# Side-chain changes in a minibinder for an AbrB/MazE/SpoVT family protein

The target was an AbrB/MazE/SpoVT family DNA-binding domain-containing protein from Paenibacillaceae.

Target sequence: MAVTAKSGKYFYAWSRILADGSFYLPDQALQEYGIHPDSQIILMTGRNTVRGFSVVCKEMIANSPLAAVFASIPQLRQLAVPEGETITFKERTFCWVHLNCNRYFTLPPGTWEQFGLKPGDRLLSLRATHLAFNNLLEGPFIEQAKQIPDLTAYG

Starting binder: GLEAHIARARRAIRRIPKLPLERQDLPVNDTLVNFKFIFDVLSDKVSEATREAGREAIRELRRLLREVRRRLAQ

All structures and effects described here were predicted by computation and judged at the binding interface, not measured.

1. R8→L + D30→E, applied to the starting binder, yielded a far looser predicted binder. In the reference, helix 1 residue R8 had grazed target P65, while D30 in helix 2 lay against target T129 and H130 and hydrogen-bonded to the latter. The variant could not be placed reliably on the target, so its new contacts were unknown. Glutamate's extra length may have spoiled the hydrogen bond, but the two effects were inseparable, and neither change was kept.

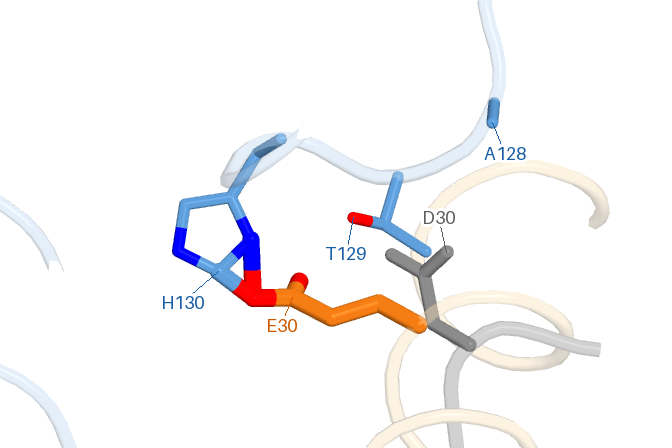
D30→E beside target A128, T129 and H130, with the old side chain gray, the new one orange and target residues blue. Throughout, dashed lines are the polar contacts of just the one model drawn; some don't hold up in repeat predictions, and the text doesn't count them.

2. When D40→Y was introduced, the computed verdict was severe impairment. D40, in helix 2, had formed a salt bridge with target R92. Tyrosine lacks the negative charge for that pairing, which probably helped explain why no dependable complex emerged. Aspartate was retained.

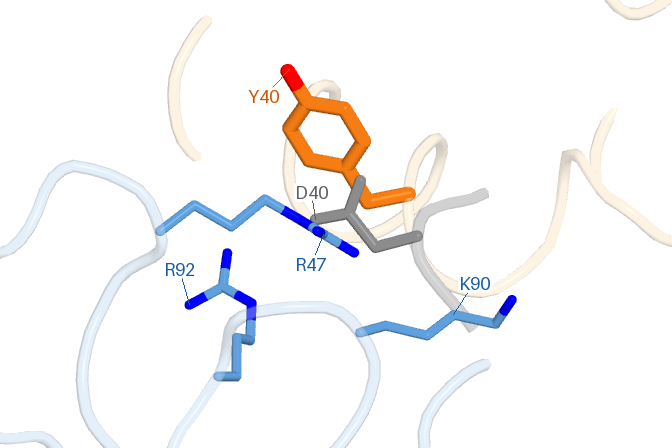
D40→Y with target R47, K90 and R92.

3. The binder was altered by N29→D + D40→S, and its predicted grip was greatly loosened. N29, in helix 2, had only brushed target K9 and A128. Serine, short and neutral, could not replace the salt bridge from D40 to target R92, although either change might have caused the loss of a well-defined complex. Both were discarded.

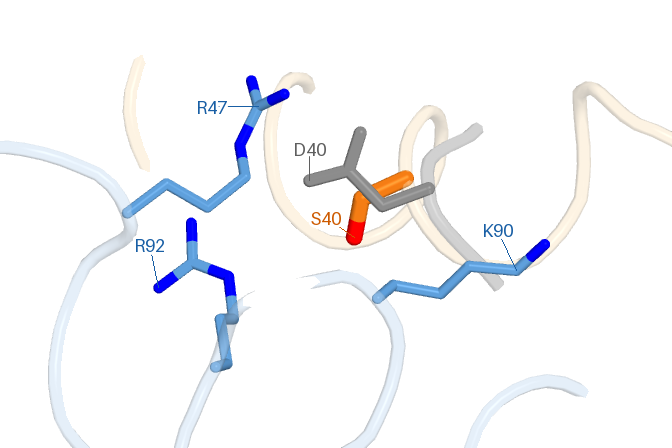
D40→S with target R47, K90 and R92.

4. Predicted binding after N29→D alone was far worse than that of the reference. The change preserved size but replaced an amide, which can donate hydrogen bonds, with a charged carboxylate. Asparagine's faint contacts with target K9 and A128 did not explain why the binder's placement became uncertain. The change was dropped, having shown that the preceding result could not be assigned to serine.

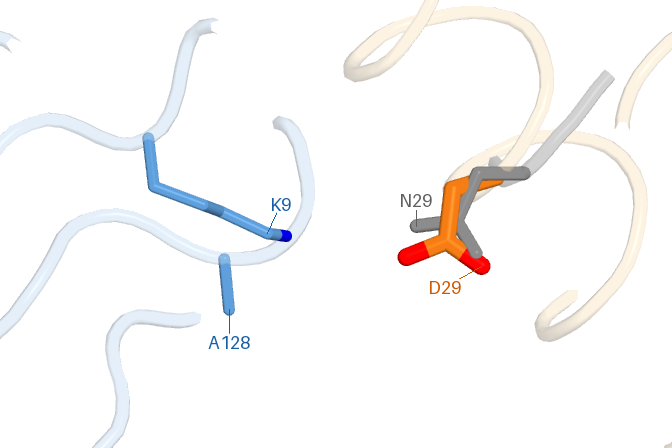
N29→D near target K9 and A128.

5. N34→P + L42→H yielded a much weaker binder in the model, with no trustworthy binding geometry. Both sites lay in helix 2, where N34 had rested on target L66 and L42 had skimmed target V69. Proline lacks the backbone hydrogen that a helix needs, and histidine made a hydrophobic position polar. Either could have done the damage, and the reference stood.

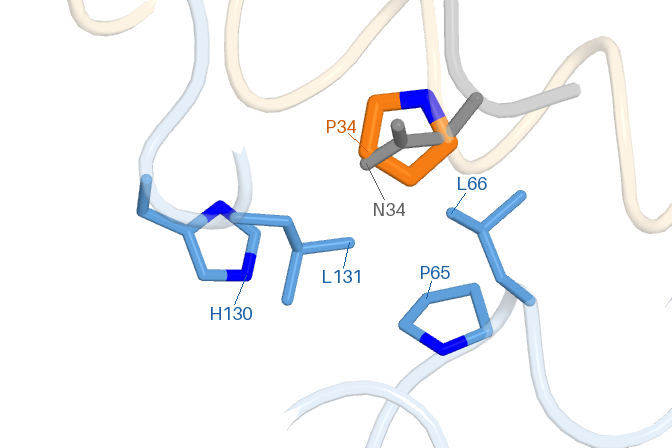
N34→P with target P65, L66, H130 and L131.

6. With L42→I, the predicted verdict was a large impairment, and the change was rejected. The marginal contact of leucine with target V69 offered little explanation for the unresolved complex. Isoleucine is equally hydrophobic but branches closer to the backbone, so it may have disturbed the binder's own packing.

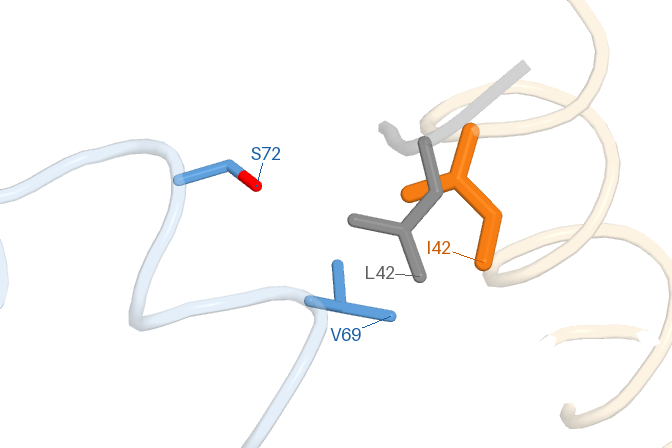
L42→I near target V69 and S72.

7. The binder was altered by R8→I, which loosened its modelled grip sharply and left its position in doubt. Arginine's glancing contact with target P65 did not account for so large an effect. Both hydrophobic replacements had now fared badly, perhaps because the site suited a long, charged side chain, though only isoleucine was tested alone. R8 stayed.

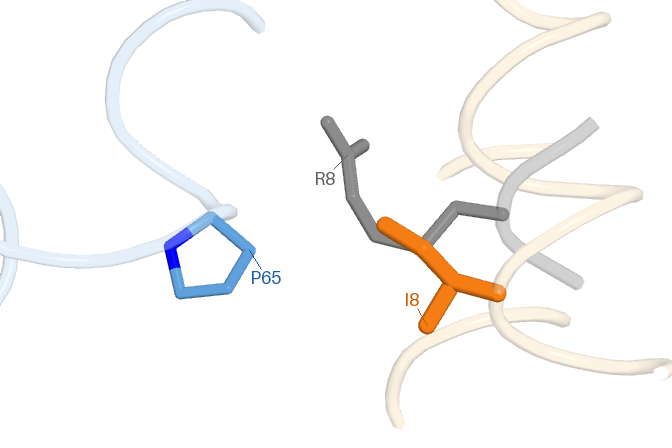
R8→I beside target P65.

8. Computed binding after F37→H + D40→E fell far below that of the reference. From helix 2, F37 had nestled against target V69, F70, R92 and F94, a largely nonpolar patch that histidine probably suited less well. Glutamate kept the charge of D40 but may have shifted it relative to target R92. No credible complex was available to distinguish these possibilities, and the pair was set aside.

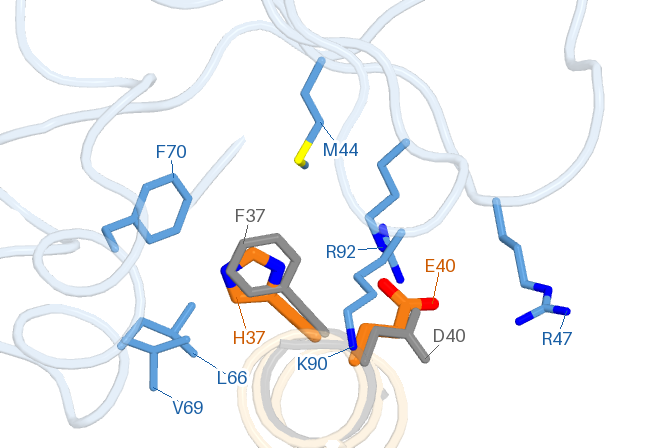
F37→H + D40→E, laid onto the reference pose, with target M44, R47, L66, V69, F70, K90 and R92.

9. D30→Y gave a binder predicted to hold the target far more loosely, without a settled orientation. Aspartate had fitted against target T129 and H130 and hydrogen-bonded to the histidine. Tyrosine can also form hydrogen bonds, but its hydroxyl sits at the end of a bulky ring and presumably could not serve the same partner. It was not adopted.

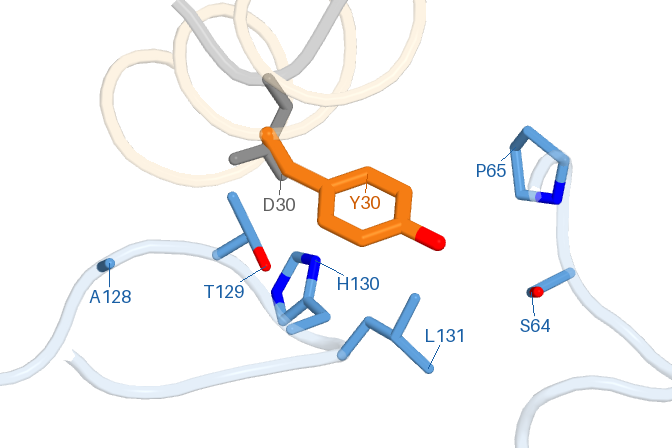
D30→Y with target S64, P65, A128, T129, H130 and L131.

10. On introduction of D30→F, the computed verdict was again heavy impairment, and aspartate remained. The phenyl ring offered no hydrogen-bonding partner for target H130, and the complex was poorly determined. Together with the glutamate and tyrosine variants, this suggested that the site called for a short polar side chain.

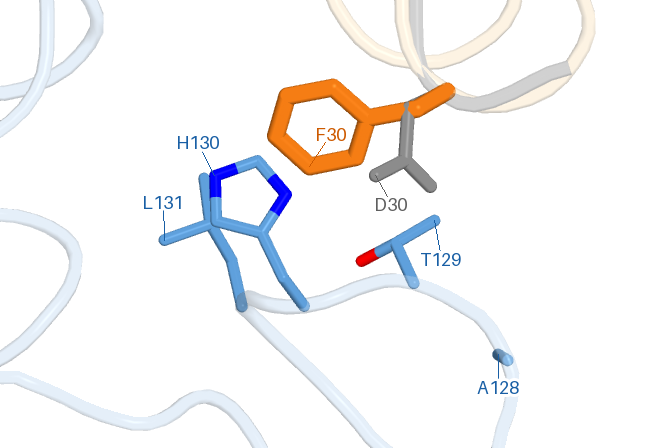
D30→F, superposed on the reference pose, with target A128, T129, H130 and L131.

11. The binder was altered by F37→I + V41→M, and its expected grip was much weakened. V41, one helical turn beyond F37, had sat against target V69 and F89. Both replacements were hydrophobic, yet no convincing complex formed, which suggested that shape also mattered. Isoleucine may have reached too little of the patch under F37, or methionine may have crowded the valine's site. Neither was carried forward.

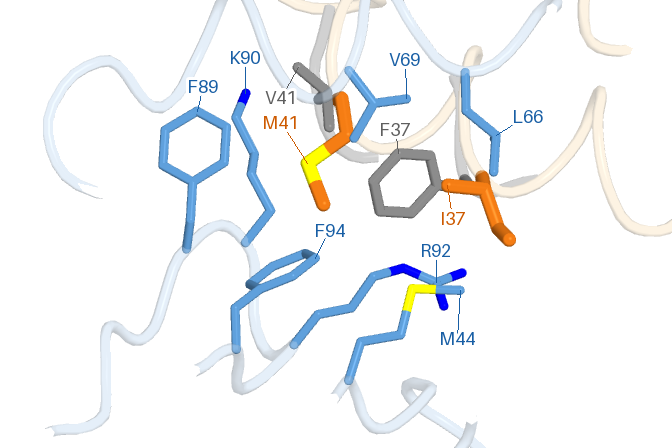
F37→I + V41→M with target M44, L66, V69, F89, K90, R92 and F94.

12. Binding after N29→S + D40→R was predicted to be far poorer than that of the reference. Serine shortened a side chain at the fringe of the interface, while arginine put a positive charge where D40 had paired with target R92. Repulsion was a plausible reason that the binder found no definite position, but it was not tested separately. Both changes were abandoned.

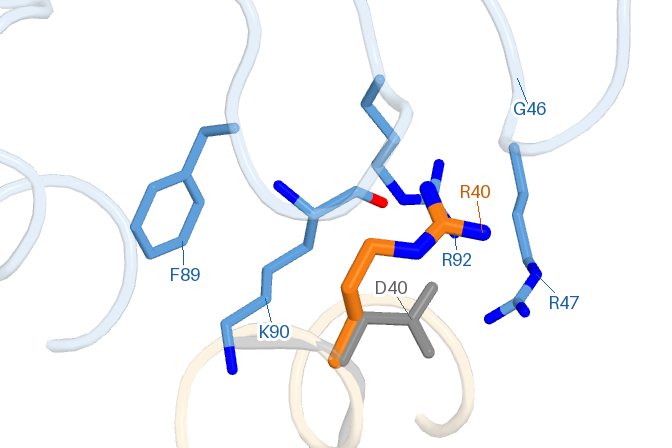
D40→R, laid onto the reference pose, with target G46, R47, F89, K90 and R92.

13. V41→R yielded a far looser binder by prediction, with no reliable placement. Valine had presented a compact nonpolar surface to target V69 and F89. A long, charged side chain was probably hard to accommodate there, especially with target K90 nearby. The reference kept its valine.

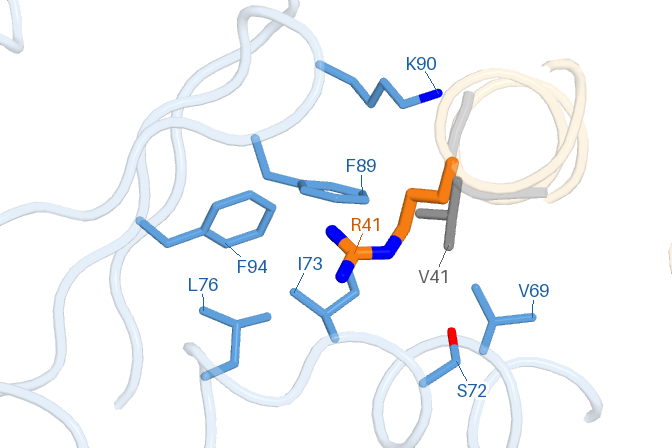
V41→R, superposed on the reference pose, with target V69, S72, I73, L76, F89, K90 and F94.

14. When N29→D + V41→A was introduced, the modelled verdict was a large impairment, and the pair was rejected. Alanine would have offered less surface to target V69 and F89, although the complex was too uncertain to show this. Since N29→D had a similar effect alone, the variant said little about alanine.

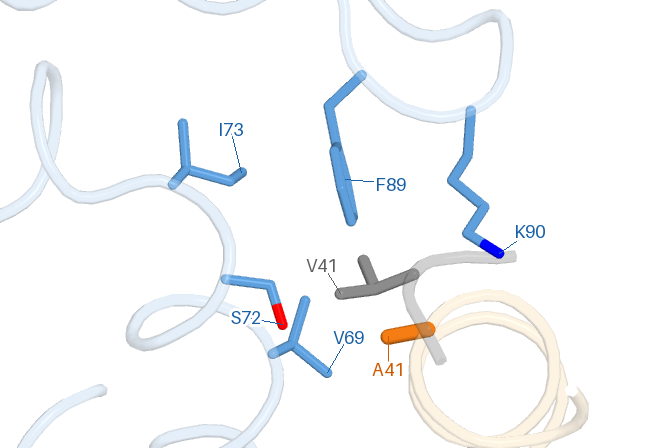
V41→A with target V69, S72, I73, F89 and K90.

15. The binder was altered by D44→K, and its computed grip slackened greatly. D44, in the loop after helix 2, had made a salt bridge with target K90. Reversing the charge would have set lysine against lysine, a likely reason that no clear binding mode survived. D44 was retained.

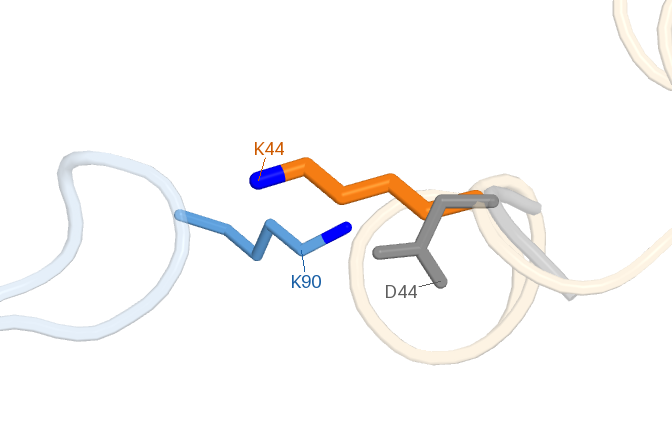
D44→K, laid onto the reference pose, with target K90.

16. Predicted binding after I38→F was far worse than that of the reference. I38, in helix 2, had leaned on L66 and V69 of a target helix. The rigid ring may have been too large to fit between the two helices, though the variant's placement was too doubtful to confirm a clash. Isoleucine stayed.

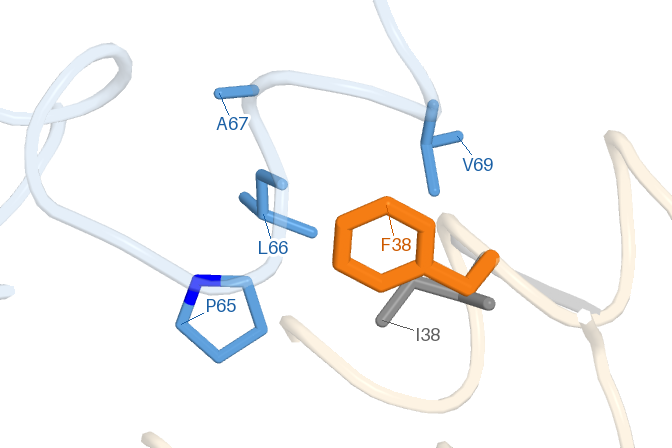
I38→F, superposed on the reference pose, with target P65, L66, A67 and V69.

17. N34→H yielded a tighter predicted binder. Asparagine had met target L66, whereas histidine kept that contact, extended to target T129 and L131, and hydrogen-bonded to T129. The imidazole ring apparently suited this mixed site by providing both a flat packing surface and a polar nitrogen. Elsewhere, binder K36 no longer lay close to the like charge of target R92, which may also have helped. This variant became the reference.

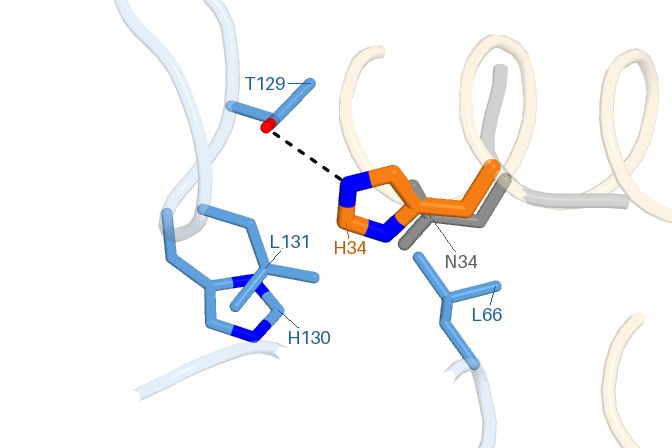
N34→H with target L66, T129, H130 and L131.

18. When L26→N + F37→M was introduced into the H34 reference, the predicted verdict was a large improvement. L26, in helix 2, had scarcely reached target R127 and A128, but asparagine lay against R127 and hydrogen-bonded to target Y10. Methionine kept the contacts that F37 made in this reference with target M44, V69 and R92, gave up F70 and F94, and added L66. Its flexible, unbranched chain may have let the helix settle differently: binder D30 gained a salt bridge with target R127, binder I38 reached target P65, and binder V41 lost touch with target I73. Neither change could be credited alone, and both were kept.

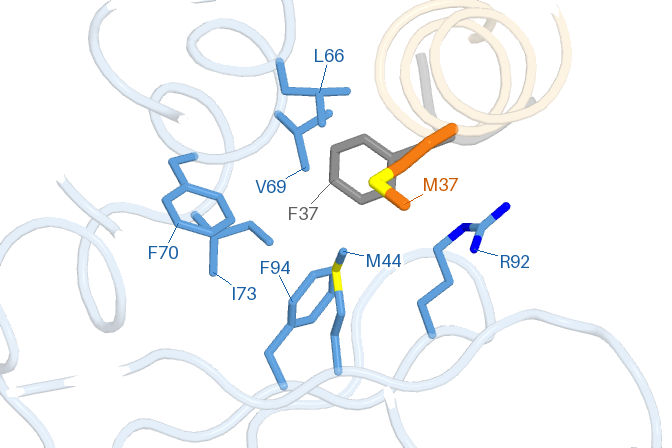
F37→M with target M44, L66, V69, F70, I73, R92 and F94.

The best design overall carried L26→N + N34→H + F37→M. It was predicted to bind far better than the starting binder, and its interface was modelled with confidence.

Final binder: GLEAHIARARRAIRRIPKLPLERQDNPVNDTLVHFKMIFDVLSDKVSEATREAGREAIRELRRLLREVRRRLAQ

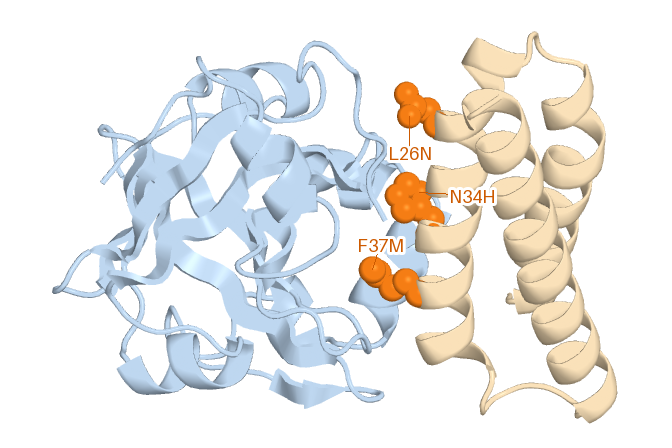
The whole final complex, with the target pale blue, the binder pale orange and side chains that differ from the start as orange spheres.

The predictions favored a binder whose second helix presented a nonpolar center with polar groups at either end. In the center, binder M37, I38 and V41 covered target M44, P65, L66, V69 and F89, and binder V33 lay on target T129. Position 37 accommodated phenylalanine or, alongside N26, methionine. Beside this patch, histidine at position 34 combined packing with a hydrogen bond to target T129 and was the only change shown to help on its own.

At one end, the favored side chains were short and polar. Binder N26 hydrogen-bonded to target Y10, binder N29 to the backbone of target A128, and binder D30 to target H130, while also pairing with target R127. At the other end, the models favored acids, with binder D40 facing target R47 and R92, and binder D44 facing target K90.

The single changes argued against aromatic rings at binder positions 30, 38 and 40, positive charge at 41 and 44, aspartate at 29, and isoleucine at 8 or 42. Replacements tested only in pairs, including proline at 34, remained suspect but unproven. Even lightly contacting residues such as binder R8, N29 and L42 proved sensitive in these predictions, so a small contact did not mean that a position was free to vary.